# Reading an antibody interface on a HicB-like antitoxin

The target is a bacterial protein containing a HicB-like antitoxin domain. Its site is a helical stretch bearing both nonpolar and acidic side chains, together with nearby loops and a little strand.

Target sequence: MKTLNDYMKMSYRMEIVEDKDEGGYVVSYPDLPGCITCGKTIEDAVVNAVDAKKAWIEAALEEGIEIHEPDNLEDYLQMSSTFLHC

Starting antibody Fv: VH: QVQLVQSGAEVKKPGASVKVSCKASGYTLTSSLINWMRQAPGQGLEWMGWIYTGPGSTKYADKFQGRVTFTLDTSISTAYMELSRLRSDDTAVYYCARRDLLNIKREYWGQGTLVTVSS VL: DVVMTQSPLSLPVTLGQPASISCRSSQSLVSSDGNNYLHWYLQKPGQSPQLLIYKASNRASGVPDRFSGSGSGTDFTLKISRVEAEDVGVYYCMQYLEFPRTFGQGTKLEIK

Predicted starting complex, target first:
Amino acid sequence: MKTLNDYMKMSYRMEIVEDKDEGGYVVSYPDLPGCITCGKTIEDAVVNAVDAKKAWIEAALEEGIEIHEPDNLEDYLQMSSTFLHC
Amino acid sequence: QVQLVQSGAEVKKPGASVKVSCKASGYTLTSSLINWMRQAPGQGLEWMGWIYTGPGSTKYADKFQGRVTFTLDTSISTAYMELSRLRSDDTAVYYCARRDLLNIKREYWGQGTLVTVSS
Amino acid sequence: DVVMTQSPLSLPVTLGQPASISCRSSQSLVSSDGNNYLHWYLQKPGQSPQLLIYKASNRASGVPDRFSGSGSGTDFTLKISRVEAEDVGVYYCMQYLEFPRTFGQGTKLEIK
């Protein structure tokens, strides 16, 4: 039932790992299996990751793969006892 | 270069089962969608279902539900399709095809496996 | 199941001439995202199928620009602007809007 736009509004966690051997950064989404990309800088890697999220969700909807929803951002922030205003 | 190599041809009697393998090479395995299709002699293509290799989730076409099982051995980068209670009209070439969800522009197909079901 | 009907089923073509293959679906293939969930495949003699066109109009990687796809809804067309010897084979359309995914019966393209 949910559309691409619905999923793009959800707060999916990114995990970023520096590759000190080859250089650059690898970004993955724990809740979107196989949605992974990289970039030479953190900035590039994050931009690539947002594009990858969109492409992954589009393909998953097309193929009928179940798309897991992330934890609600508000609940996540409360569990960390952190209140941020960006 | 990604290649999918399937197991060899099989001859089966009605009522038996067949298990076709599909081994990926030239690719560092991440989550990939493996589709299974078949093509009866002189006929078109028929979609049987898929397995998504990361989580191992599956989807089967209703026609095959209860008779087909997709499995995976990630240690040897091999997907399997097992079809049970074979009938003569299951005679076909069976194909595996692989797609990365992040690259819709490219699909890789195995060479096909002929399964002949005859009494 | 969504029925995919191709025409013609046999298509003899002279080298260098254009070719056109029709595919009609029993229901609209347009999703709420505006895309047409229709692929084209080519199966060359003795080979496995290969992806040619995805989402009705987009060429897959490595596909020459003489191949183009068009159409929307229920009627789709694959065109080859100038047929070459390597284009011989059976062309299939496939819908993936509904499960099970279904293929057309195929169009065999041959050189006269």

Numbering runs sequentially along each chain and follows no antibody scheme. Binder residues are marked heavy-chain or light-chain, and all others are the target's. Every structure here is computed, and every binding outcome is judged from those models rather than measured. Each mutant is built on and compared with the reference, the best design so far.

## Contacts along the target helix

Heavy-chain R99 forms salt bridges with target E62 and E63, while heavy-chain L102 rests against A52, A55 and W56. True or false: heavy-chain R99L with heavy-chain L102Q would boost affinity?

False; predicted affinity goes down. The mutant has no reliable pose from which to read contacts. Lost charge pairing or lost nonpolar packing could be responsible.

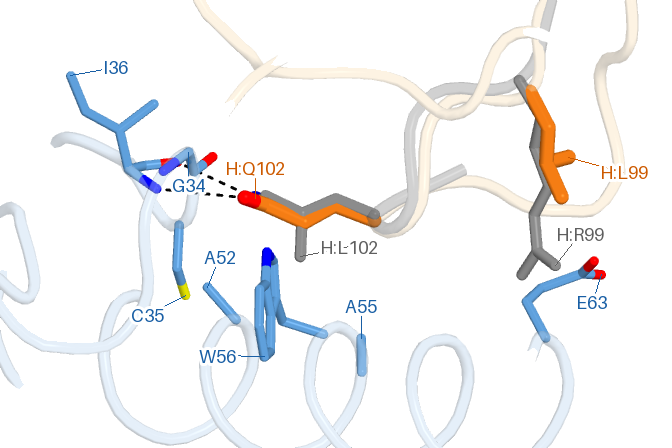
Heavy-chain R99L and L102Q near target A52, A55, W56 and E63, with old side chains gray, new ones orange and target residues blue. Dashes in these pictures mark polar contacts in a single prediction; only those that persist from model to model count as bonds in the text.

Light-chain K55 pairs with the charge of target E62. How would light-chain K55S change engagement?

It weakens modelled engagement, and the binder's placement becomes uncertain. Serine is short and neutral, so the likely cost is the salt bridge.

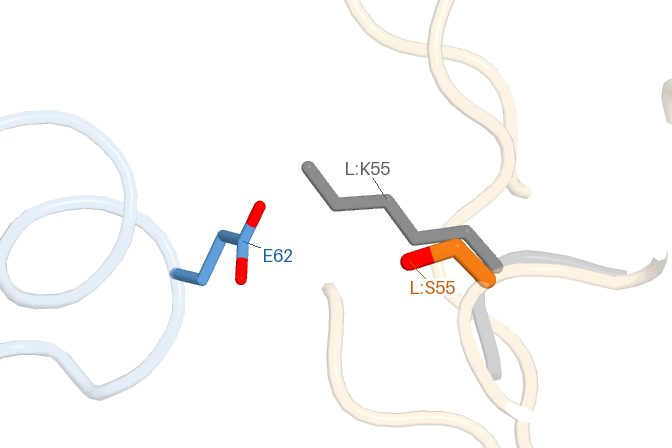
Light-chain K55S, overlaid on the reference pose, near target E62.

Heavy-chain L101 nestles among target W56, A59, A60 and I65. Does heavy-chain L101G leave binding unchanged?

No, predicted binding goes down, and no dependable complex emerges. Glycine has no side chain and probably leaves this hydrophobic patch unfilled, perhaps loosening the loop too.

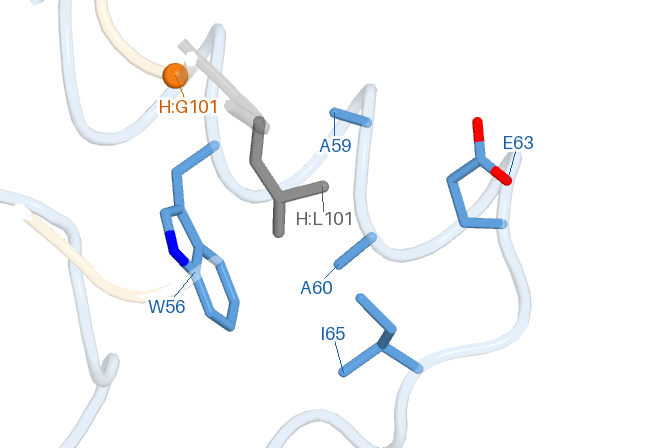
Heavy-chain L101G, overlaid on the reference pose, near target W56, A59, A60 and I65.

Heavy-chain L101 covers that patch, and heavy-chain R99 bridges to target E62 and E63. Is heavy-chain R99A with heavy-chain L101N affinity-enhancing, affinity-reducing or affinity-neutral?

Affinity-reducing, by prediction, with the new contacts unresolved. One replacement removes a positive charge and the other puts a polar amide where a hydrocarbon fits, so either may hurt.

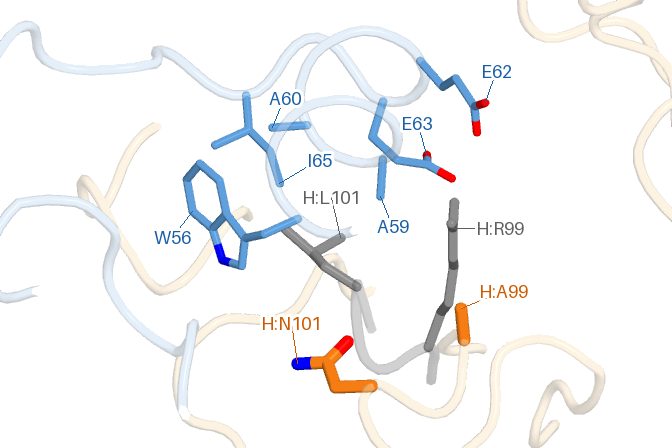
Heavy-chain R99A and L101N, overlaid on the reference pose, near target W56, E62, E63 and I65.

Heavy-chain L33, in CDR-H1, leans on target E63 and I65. Does heavy-chain L33I undermine what the reference does well?

Yes, it undermines predicted binding and leaves the pose in doubt. Isoleucine is similarly nonpolar but branches nearer the backbone, which suggests that shape matters here.

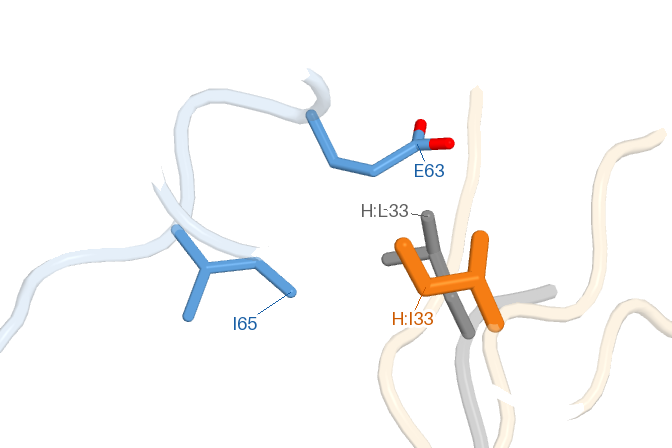
Heavy-chain L33I beside target E63 and I65.

Heavy-chain L102 touches target A52, A55 and W56, and light-chain K55 pairs with E62. True or false: heavy-chain L102W with light-chain K55F would boost affinity?

False; computed affinity falls, and the starting design remains the reference. No trustworthy pose shows why. Tryptophan may be too bulky, although losing the lysine could suffice, as the serine mutant suggests.

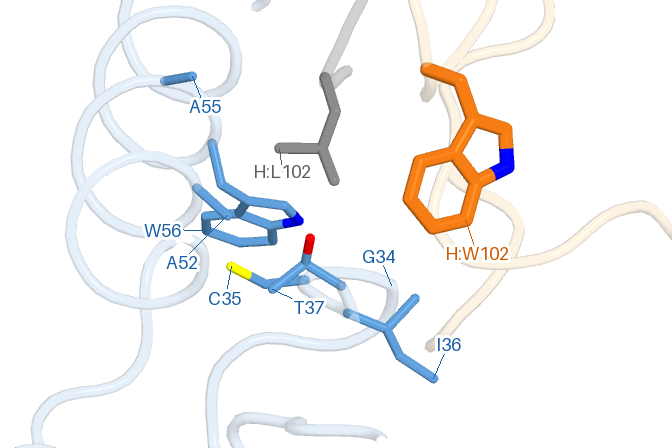
Heavy-chain L102W, overlaid on the reference pose, near target C35, A52, A55 and W56.

## The loop around target P33

Heavy-chain S31 only grazes target P33 and G34. How would heavy-chain S31A change engagement?

It greatly strengthens predicted engagement, and this mutant becomes the reference. The alanine settles against P33, and heavy-chain Y52 also gains packing there. A methyl group plausibly suits the nonpolar proline ring better than a hydroxyl that prefers water.

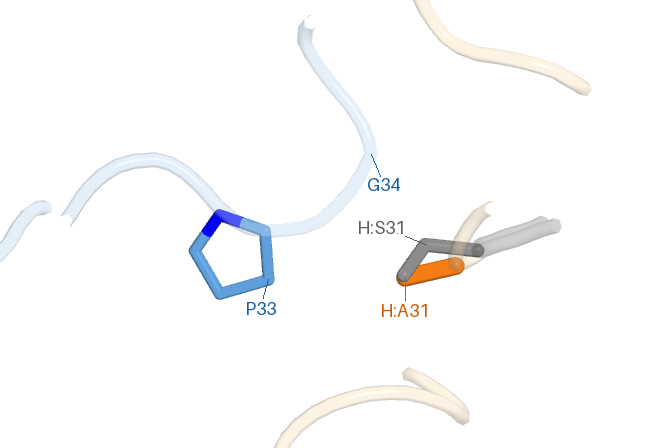
Heavy-chain S31A beside target P33 and G34.

## Around target E62 and E63

Heavy-chain L101 still covers target W56, A59, A60 and I65, while light-chain Y96 brushes E62. Does heavy-chain L101Q with light-chain Y96F leave binding unchanged?

No, predicted binding drops sharply, without a credible pose. The result fits a preference for leucine over glycine or polar amides on this patch, but the lost tyrosine hydroxyl may contribute.

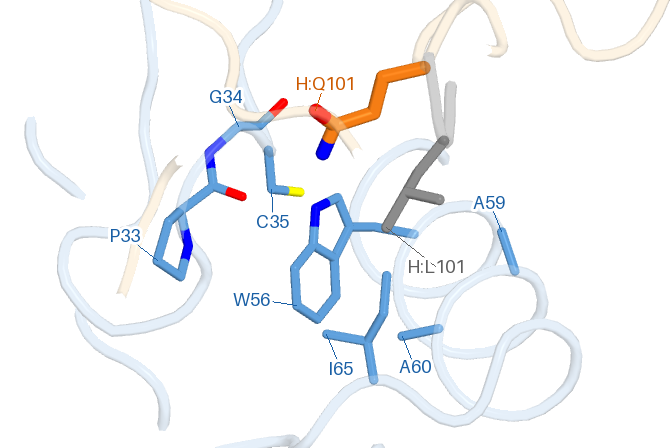
Heavy-chain L101Q, overlaid on the reference pose, near target W56, A59, A60 and I65.

Light-chain R101, in CDR-L3, holds target E63 through a salt bridge and a hydrogen bond to its backbone. Is light-chain R101S affinity-enhancing, affinity-reducing or affinity-neutral?

Strongly affinity-reducing in the model, which cannot place the mutant securely. Serine presumably lacks the reach and charge to keep either interaction.

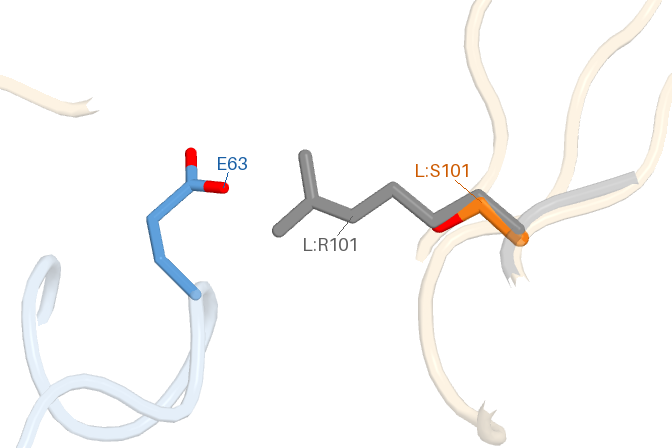
Light-chain R101S, overlaid on the reference pose, near target E63.

Heavy-chain R99 now pairs with target E63, and heavy-chain L102 contacts C35, A52, A55 and W56. Does heavy-chain R99K with heavy-chain L102R undermine the reference's hold?

Yes, severely, according to the prediction, and the binding geometry is unclear. Lysine preserves the positive charge, so suspicion falls on the new arginine facing a largely nonpolar surface. Neither replacement is tested alone, however.

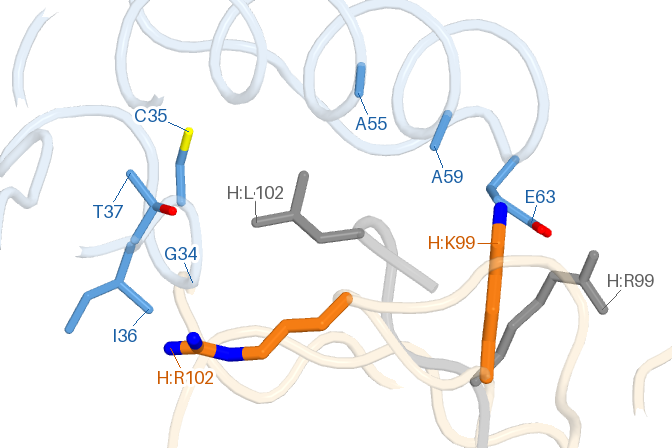
Heavy-chain R99K and L102R, overlaid on the reference pose, near target C35, A55, A59 and E63.

Heavy-chain I104 scarcely reaches target A59, and light-chain Y37 lies against E62. True or false: heavy-chain I104R with light-chain Y37L would boost affinity?

True, predicted affinity goes up, and both replacements join the reference. The arginine lies along A59 and E63 and forms a salt bridge with E63, while the leucine keeps contact with E62. Meanwhile, heavy-chain R99 loses its bridge to E63, and light-chain D33 comes near the like-charged E58. Combining packing and charge pairing in one side chain may explain the gain, though the leucine could share the credit.

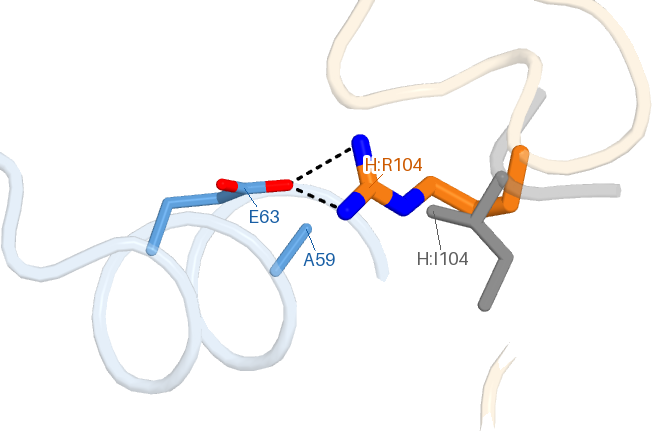
Heavy-chain I104R beside target A59 and E63.

Light-chain R101 retains its salt bridge and backbone hydrogen bond to target E63. How would light-chain R101F change engagement?

It weakens computed engagement. Phenylalanine touches E63 but makes neither polar interaction. Heavy-chain R99 regains its bridge to E63, and heavy-chain W50 gains a hydrogen bond to the E63 backbone and contact with G64, yet these do not compensate. With serine and phenylalanine both falling short, arginine's polar tip appears to matter beyond its bulk.

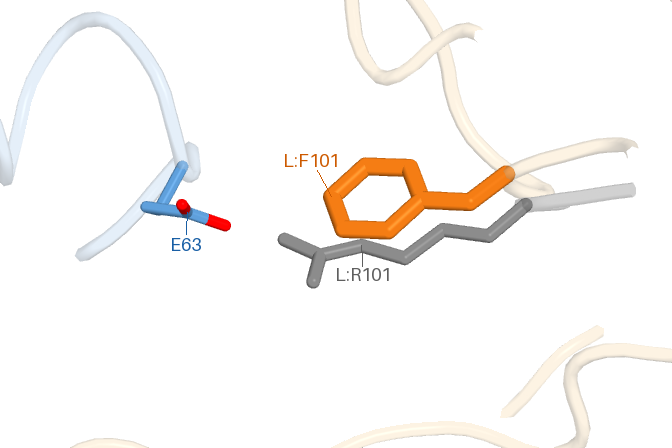
Light-chain R101F beside target E63.

## The first and second CDRs of the binder

Heavy-chain I34 makes no consistent contact with the target. Does heavy-chain I34V leave binding unchanged?

Yes, predicted binding is about the same, and the replacement is not kept. Valine makes no lasting contact either, which probably explains the tolerance. Heavy-chain L29 picks up target I36 and heavy-chain T30 picks up G34, without evident benefit.

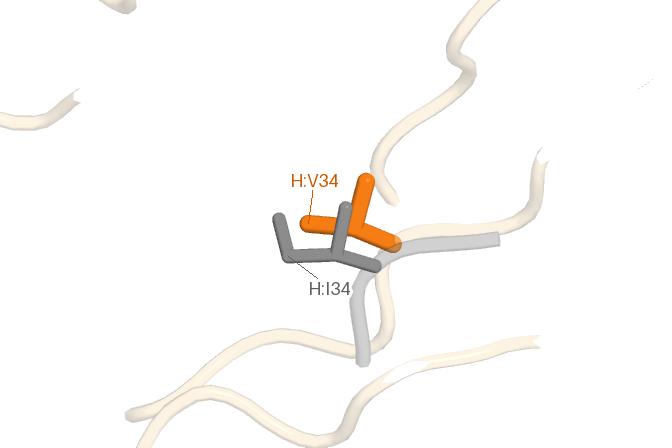
Heavy-chain I34V, with no target residue near enough to draw.

Heavy-chain P55 sits against target P33, and light-chain D33 lies near E58 and E62. Is heavy-chain P55D with light-chain D33N affinity-enhancing, affinity-reducing or affinity-neutral?

Affinity-enhancing, by prediction, and both are carried forward. The new aspartate still contacts P33, while the asparagine skims L4, E58 and L61. Heavy-chain W50 gains packing with G64, as does light-chain R101 with E63. Heavy-chain T30, A31 and L101 lose their respective contacts with target I36, P33 and A60. Relief of repulsion near the glutamates is a plausible cause, but the two effects cannot be separated.

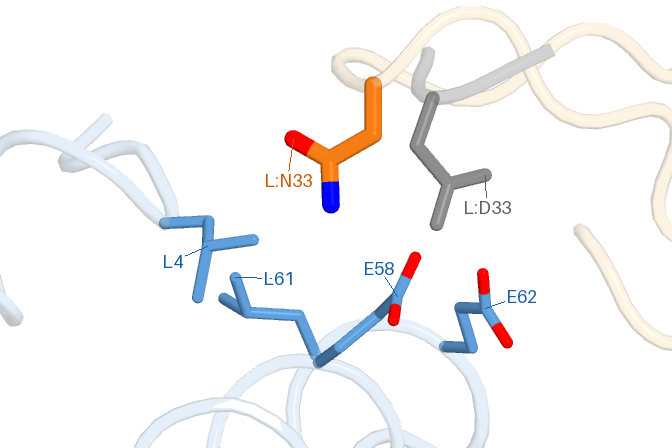
Light-chain D33N near target L4, E58, L61 and E62.

Heavy-chain W50 hydrogen-bonds to the backbone of target E63 and covers G64 and I65. Light-chain N35 hydrogen-bonds to E58 and E62. Does heavy-chain W50Q with light-chain N35R undermine what the reference does well?

Yes, expected binding weakens, and the reference stands. Glutamine keeps the backbone bond but loses the ring's packing, and arginine trades the asparagine's hydrogen bonds for a salt bridge to E58. Heavy-chain R104 gains a bridge to E62 and heavy-chain L101 recovers A60, but light-chain R101 loses its packing and salt bridge with E63. The added charge pairs apparently do not repay these losses.

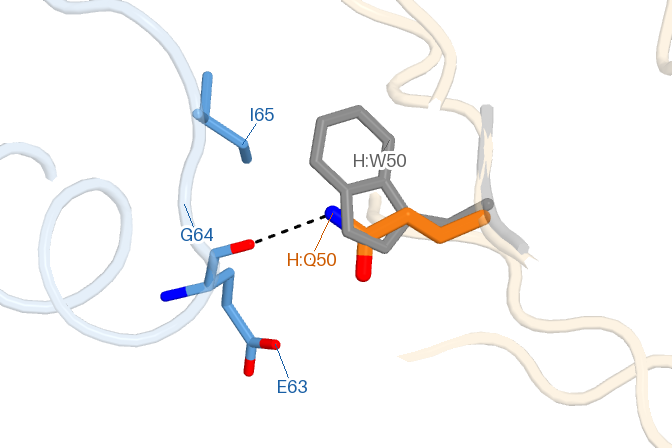
Heavy-chain W50Q beside target E63, G64 and I65.

## The whole interface

The best design carries heavy-chain S31A, P55D and I104R with light-chain D33N and Y37L. It is predicted to bind far better than the start, with a confidently modelled interface.

Its sequence: VH: QVQLVQSGAEVKKPGASVKVSCKASGYTLTASLINWMRQAPGQGLEWMGWIYTGDGSTKYADKFQGRVTFTLDTSISTAYMELSRLRSDDTAVYYCARRDLLNRKREYWGQGTLVTVSS VL: DVVMTQSPLSLPVTLGQPASISCRSSQSLVSSNGNNLLHWYLQKPGQSPQLLIYKASNRASGVPDRFSGSGSGTDFTLKISRVEAEDVGVYYCMQYLEFPRTFGQGTKLEIK

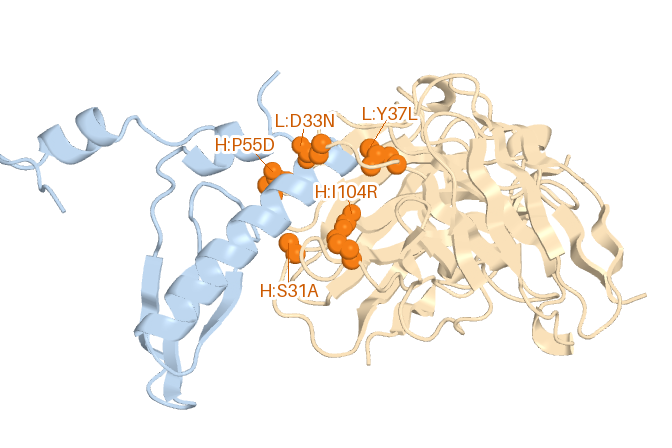
The final complex, with the target pale blue, the binder pale orange and side chains that differ from the start as orange spheres.

On the target's nonpolar face, the predictions favor well-fitted hydrophobic side chains: heavy-chain L101 on W56, A59 and I65, heavy-chain L33 by I65, and heavy-chain L102 on A52, A55 and W56, though this last is changed only in pairs. Heavy-chain W50 and Y52 combine aromatic packing with hydrogen bonds to the target backbone. Near target P33, alanine is favored over serine at heavy-chain position 31, even though its direct packing does not persist.

Around target E62 and E63, the predictions favor positive partners at light-chain K55 and R101, and probably heavy-chain R104. Neutral amides at light-chain N33 and N35 appear to suit the edge near E58. The models argue against stripping those light-chain positive charges, shrinking or rebranching the contact leucines, or making them polar. More tentatively, they discourage placing an acid beside the glutamates and giving up established packing and hydrogen bonds for an extra salt bridge.